An aspartate set in a strand, among tyrosines and other acidic residues, marked the site on autolytic lysozyme addressed here by a 67-residue minibinder. All structures and effects on binding were computed, not measured.

Target sequence: MLHGIDVSSFQSTSYDTDGLSFVFMKATEGRSYVNPRLTAQTKTGRDAGLVVGFYHFLWPGNLDDQADHFLQHAPDRPGDILAVDWENTSDGSHASNAEKDSFIRRLKHLRPHNRVMLYCNREFWLNVDRTSYAGDGLWIADYVTAGKPRIKAKWRIHQYSSQPHDKNVADFASKDALKEWAGG

Starting binder: MKLSPEDKRRILRIYQRPRGMTIVPLLAALSPEARAVVRAYGRQVPHGALPPEEIEAFFERVEREMA

This is the structural model for those sequences.
């Protein structure tokens, strides 16, 4: 399994890339927030030769505005991966199943050369999700042994720890296999 | 409005929660005053977007505006 991290404004722009194959940066949230460290964090990952991804923290409503906002800030490069972060907002609300599915489909339509993943935690996957749609692959958060998330569905990335960073394993045989999947 | 140090800590736990963690018990633990802040300001503070140097100013603004 490949190792990677995901970073937001909580994390350094010069994060440690040793032993990593991929990194995801938070790009945007809602209609207007941009991670102020996005450009510098992206440069760090590209300079280290990592597979690079970008995620959008999805709020309920205004899906077209949010998609336009995310894609204005996520670079349009073949081989980069896009992800939709589906969870409760800080006010306790969340996008519906229909909104989450529709948003992923819109991103895939607008960026047909990039894979689009669903990120959610185990509670959301088991108790909120009703459609089992994860775009091009599921990125599941469950803080247990790496590679053993407590779900029955297929997954591509497992976020297994938030300490000291958001730490992930990807179910690919090699970095080249991940690059081939991300490119196709 | 005046927020207790405990109210401020609980609000920050929501804004800074690990994404693999469910929010439900964190919301349930809020006082009425803290819950009002989360409802009013939750979409103004994106998850992970309140840097340490801005925390004091944020709560000063909340206490001023919700007085």
């Amino acid at each position: 399994m490949l190792h990677g991290i995901d970073v937001s404004s909580f994390q350094s722009t010069s994060y440690d890339t040793d032993g990593l194959s991929f990194v995801f940066m938070k790009a945007t949230e809602g209609r207007s927030y941009v991670n102020p460290r996005l450009t510098a964090q992206t440069k760090t990952g590209r300079d280290a030769g990592l597979v690079v991804g970008f995620y959008h923290f999805l709020w309920p409503g205004n899906l077209d505005d949010q998609a336009d906002h995310f894609l204005q800030h996520a670079p349009d490069r073949p081989g980069d991966i896009l992800a939709v972060d589906w969870e409760n907002t800080s006010d306790g609300s969340h996008a519906s199943n229909a909104e989450k599915d529709s948003f992923i489909r819109r991103l895939k339509h607008l960026r047909p050369h990039n894979r689009v993943m669903l990120y959610c935690n185990r509670e959301f996957w088991l108790n909120v999700d009703r459609t089992s749609y994860a775009g091009d692959g599921l990125w599941i958060a469950d803080y247990v042994t790496a590679g053993k998330p407590r779900i029955k569905a297929k997954w591509r990335i497992h976020q297994y720890s938030s300490q000291p960073h958001d730490k992930n394993v990807a179910d690919f045989a090699s970095k080249d296999a991940l690059k081939e999947w991300a490119g196709g | 409005m005046k927020l207790s140090p405990e109210d401020k800590r609980r609000i920050l736990r929501i804004y800074q929660r690990p994404r693999g963690m469910t929010i439900v018990p964190l919301l349930a633990a809020l006082s009425p005053e803290a819950r009002a802040v989360v409802r009013a300001y939750g979409r103004q503070v994106p998850h992970g977007a309140l840097p340490p140097e801005e925390i004091e100013a944020f709560f000063e603004r909340v206490e001023r505006e919700m007085a």

Two binder loops made most of the initial contacts, one spanning R17 to I23 and the other P46 to A49. Each mutant was built on the incumbent, the best design so far, and compared with it. Below, replacements always belong to the binder.

Applied to the starting binder, R19W/R43Y was predicted to be severely detrimental, leaving no reliable pose. Loop residue R19 had formed salt bridges with the target's D6, D85 and D166, while R43, in the third helix, lay against the target's W59. Tryptophan cannot balance a cluster of carboxylates, a plausible cause of the loss, although the tyrosine may have contributed.

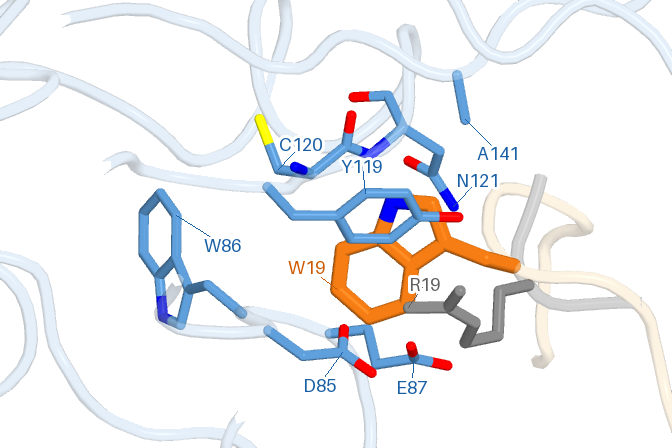
R19W overlaid on the earlier pose near target D85, E87 and Y119, with the old side chain gray, the new one orange and target residues blue. The close-ups each come from a single predicted structure, whose polar contacts are dashed; the text follows the consensus of the predictions, so the two can differ.

The R17I/P46R mutant's modelled grip was far looser, with no dependable placement. R17 had paired with the target's E87 and hydrogen-bonded to the backbone of N88, which an isoleucine side chain cannot do. Replacing P46 also removed a rigid ring resting on the target's E29 and Y33.

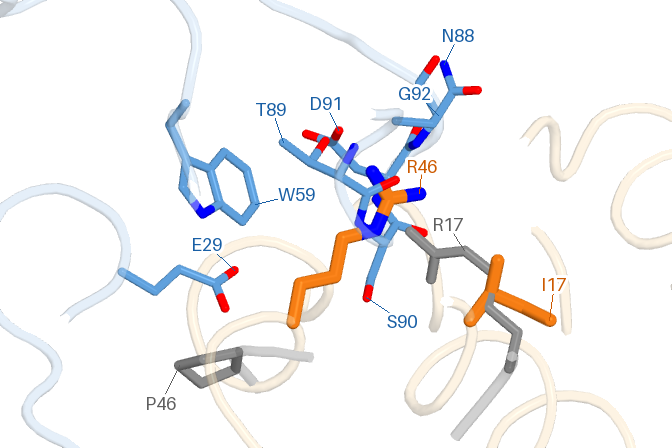
R17I and P46R overlaid on the earlier pose near target E29, W59 and N88.

For predicted binding, I23N/G48V was highly unfavorable, and the complex became uncertain. I23 had packed against the target's N88, and the backbone of G48 had hydrogen-bonded to its S9. Asparagine offers less nonpolar surface, and branched valine may not tolerate a loop conformation open to glycine.

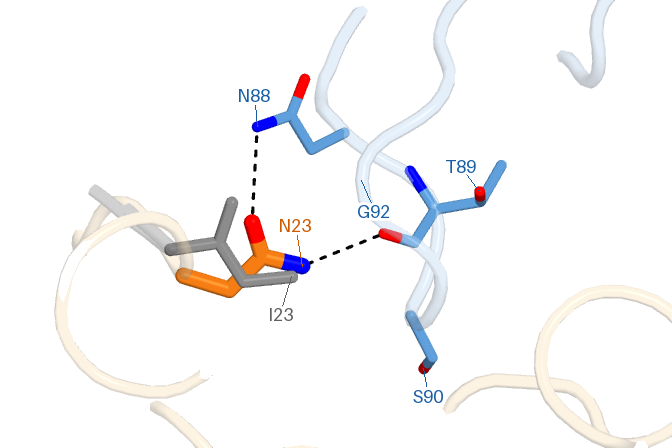
I23N near target N88, S90 and G92.

I23F/A49Q was predicted to be detrimental to binding. F23 kept the contact with the target's N88 and reached G92, while Q49 added hydrogen bonds to the target's S9 and Y33. Elsewhere, however, the binder's R19 lost contact with the target's E87 and N121, and its I14 left S90. Local gains did not guarantee a better interface.

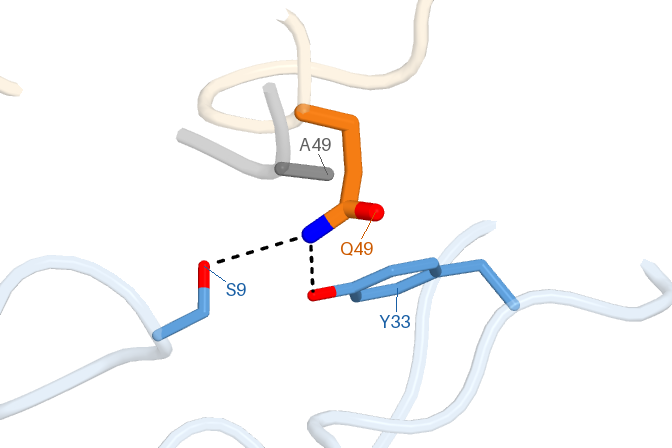
A49Q beside target S9 and Y33.

The computed hold of V38F/V45F was much weaker, and no convincing pose emerged. V38, in the third helix, had rested on the target's D91, and loop residue V45 had only grazed S90. One or both aromatic rings may have been too bulky.

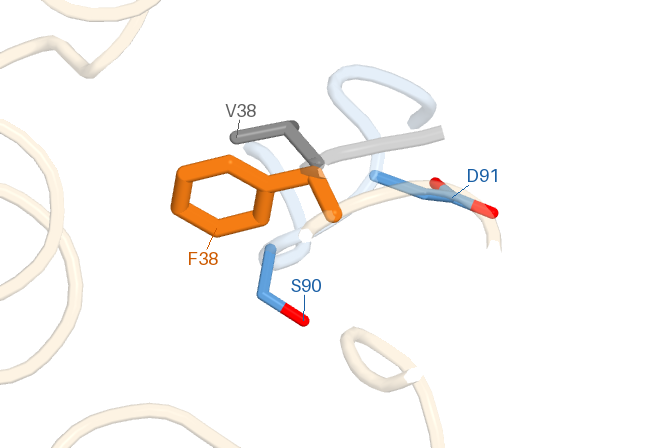
V38F near target S90 and D91.

G20A/R43T proved strongly unfavorable in the prediction, again without a settled complex. The backbone of G20 had hydrogen-bonded to the target's Y143, where even an added methyl group might crowd the loop. Threonine probably also lacked the reach of R43 toward the target's W59.

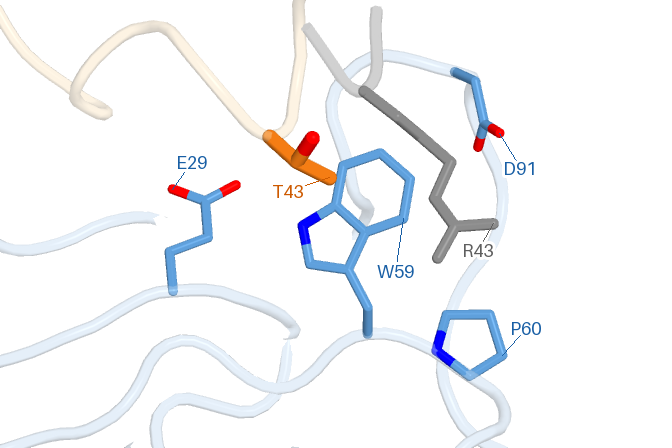
R43T near target W59, P60 and D91.

T22D/V38L was predicted to be highly beneficial and became the incumbent. L38 lay against the target's D91, as valine had. D22 stayed against the target's E123 despite their like charges, so charge pairing did not explain the gain. The binder's G20 and M21 acquired backbone hydrogen bonds to the target's Y119 and N121, and its L27 met N88, although R19 gave up E87 and N121. The loop may have seated better, but neither replacement could be credited alone.

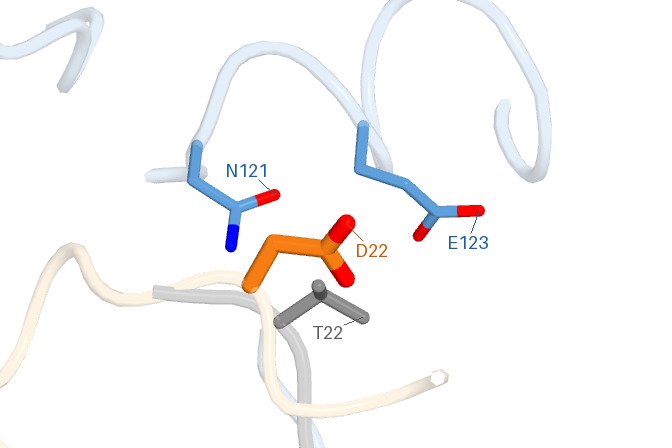
T22D beside target N121 and E123.

The A36E/Q44G mutant's predicted grip was far looser than the new incumbent's. Both positions lay in the third helix without steady target contacts, and G44 merely brushed the target's W59. The binder's L27 lost its packing against the target's N88 and G92, but the contacts scarcely explained so large a decline.

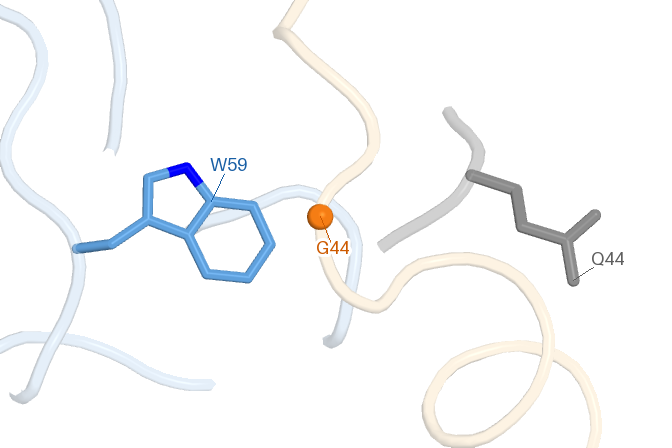
Q44G near target W59, with the old binder overlaid on the new pose.

V24T/Q44G had essentially no effect on computed binding and was not retained. In the second helix, V24 had grazed the target's N88 and E123, whereas T24 grazed only E123. The binder's L27 contacts disappeared again, as did the packing of R43 on the target's W59. Since Q44G was tolerated here, the preceding loss pointed tentatively to A36E, perhaps because it added negative charge against an acidic target site.

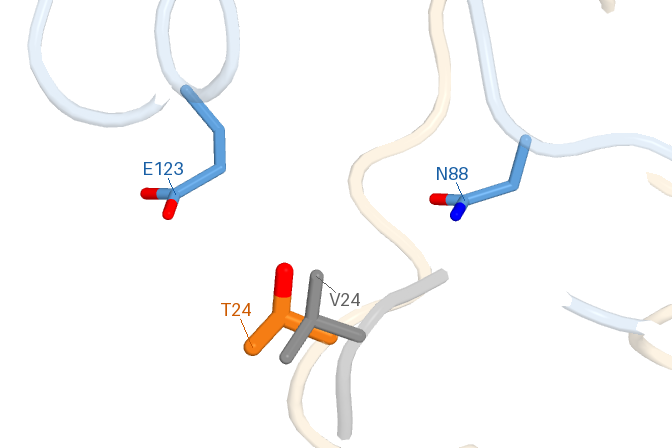
V24T near target N88 and E123.

R19E/I23V was predicted to be very harmful to binding and gave no trustworthy pose. In the incumbent, R19 bridged the target's D6 and D85 and packed against Y55 and Y119. A glutamate there would be expected to repel both aspartates, while V23 shortened the side chain facing the target's N88.

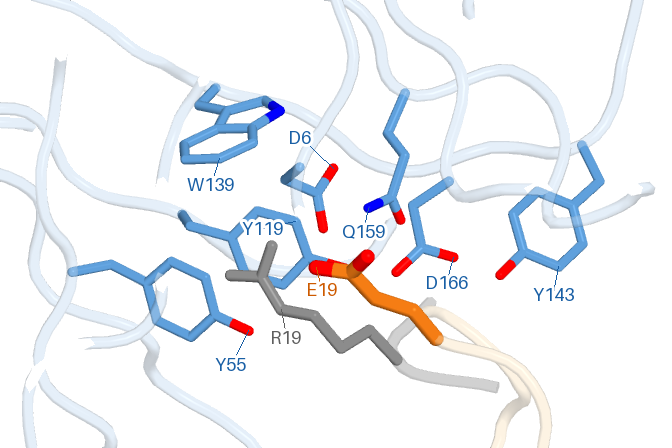
R19E overlaid on the earlier pose near target D6, Y55 and Y119.

G20D/L38F held the target far more loosely in the model, with no clear placement. The backbone of G20 had been bonded to the target's Y119 and Y143, probably leaving little room for a side chain. Phenylalanine replaced the leucine against the target's D91. Each position had now figured in two such losses, though never alone.

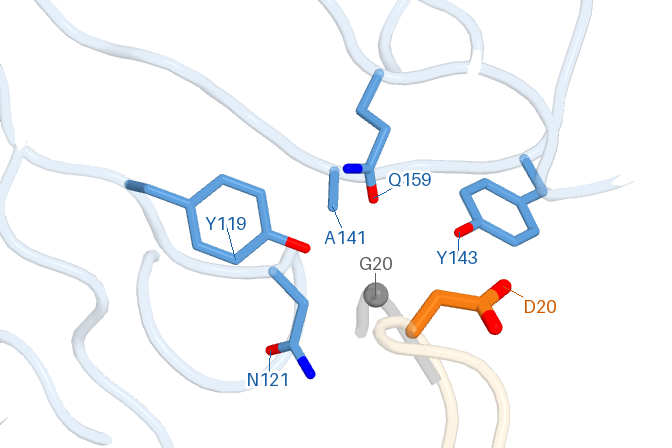
G20D near target Y119, N121 and Y143.

The predicted effect of R19Y/I23D was sharply unfavorable, and the pose was unresolved. Tyrosine might preserve some packing against the target's aromatic rings, but not the salt bridges to D6 and D85. Aspartate also put a charge where isoleucine had offered the target's N88 a nonpolar surface.

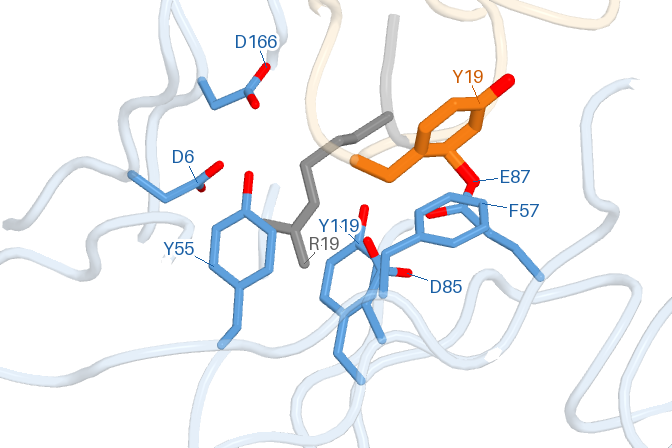
R19Y among target D6, Y55, D85 and Y119.

V24T/R35K was predicted to be beneficial and became the incumbent. T24 again only skimmed the target's E123, and position 35, in the third helix, kept its positive charge without steadily touching the target. The binder's L27 and H47 lost contacts with the target's G92 and F10, respectively, so the interface offered no evident explanation. The earlier neutral result with V24T hinted at a role for K35 without isolating it.

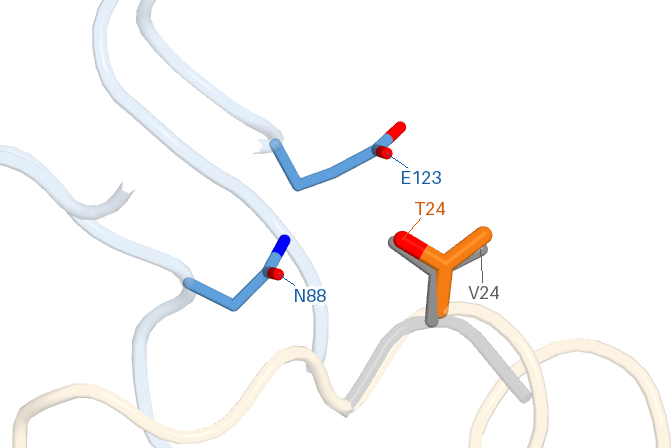
V24T near target N88 and E123.

The D22R/H47R mutant's computed grip was much looser, despite apparently complementary charges. R22 packed against the target's E123 without forming a salt bridge. R47 gained one with the target's E87 and kept contact with E29 and F57, but lost the backbone hydrogen bond to K26. Although the binder's R19 gained contacts, its M21, L38 and V45 lost theirs with the target's N121, D91 and S90. The long side chains may have displaced the loops.

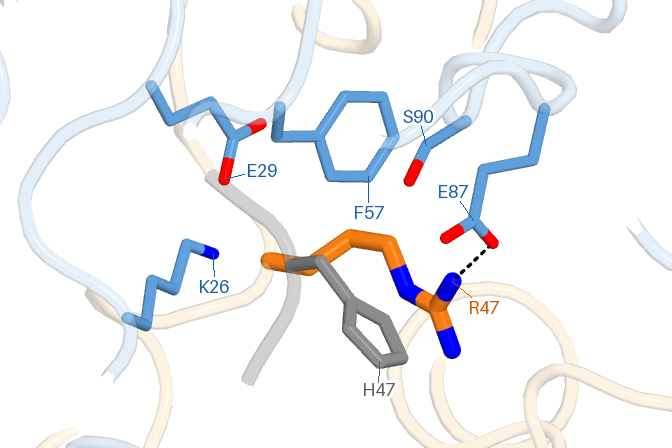
H47R near target K26, E29, F57 and E87.

R19A/V45A was deeply unfavorable for modelled binding, leaving no credible pose. A19 could neither pair with the target's D6 and D85 nor fill the space beside Y55 and Y119. V45 had bonded to the target's S90 through its backbone, which alanine could in principle still do, making the lost arginine the likelier cause.

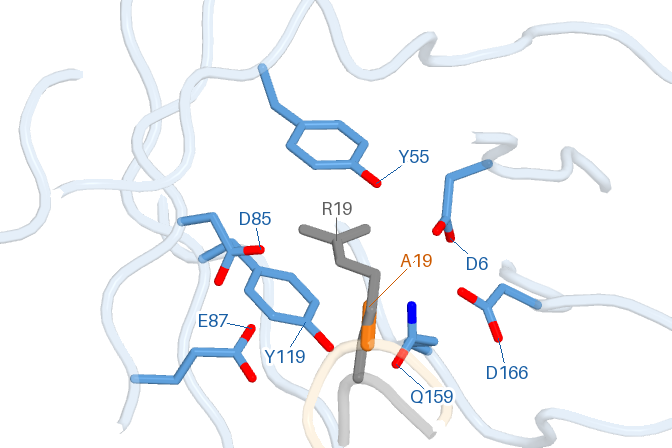
R19A near target D6, Y55, D85 and Y119.

P18H/R43L was predicted to impair binding severely, with no definite complex. P18 had packed against the target's Y143 and S162, and its ring probably steadied the loop just before R19. Leucine retained nonpolar surface for the target's W59, but lacked arginine's length and charge.

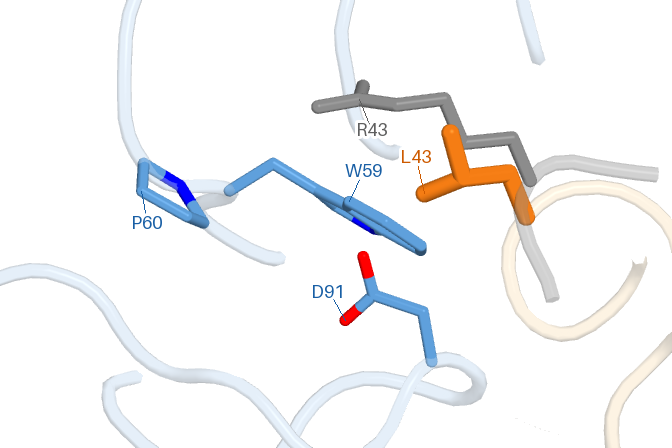
R43L overlaid on the earlier pose near target W59, P60 and D91.

The best design overall therefore carried T22D/V24T/R35K/V38L. It had a confidently modelled interface and was predicted to bind far better than the starting binder.

Final binder: MKLSPEDKRRILRIYQRPRGMDITPLLAALSPEAKAVLRAYGRQVPHGALPPEEIEAFFERVEREMA

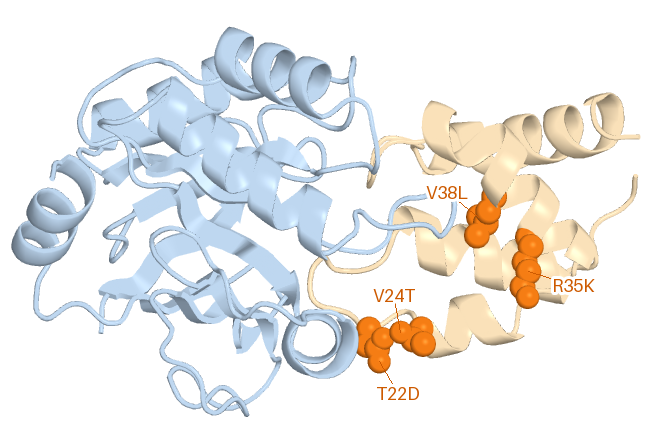
The final complex, with the target pale blue, the binder pale orange and side chains that differ from the start as orange spheres.

The predictions favored a binder with arginine at position 19, supplying charge to the target's D6 and D85 and packing against Y55 and Y119. Around it, they favored R17 for the target's E87, proline at 18 against Y143, isoleucine at 23 against N88, and glycine at 20, whose backbone bonded to Y119, N121 and Y143. On the other loop, the binder's P46, H47 and G48 met the target's Y33, K26, E29 and S9, largely through backbone bonds. The third helix did best with leucine at 38 against the target's D91 and arginine at 43 near W59.

The computed results argued against removing the charge at 19, adding side chains at 20 or 48, and placing phenylalanine at 38. They also discouraged choosing residues by charge alone, since the preferred design kept D22 beside the target's E123. Because every mutant combined two replacements, each single-position preference remained an inference.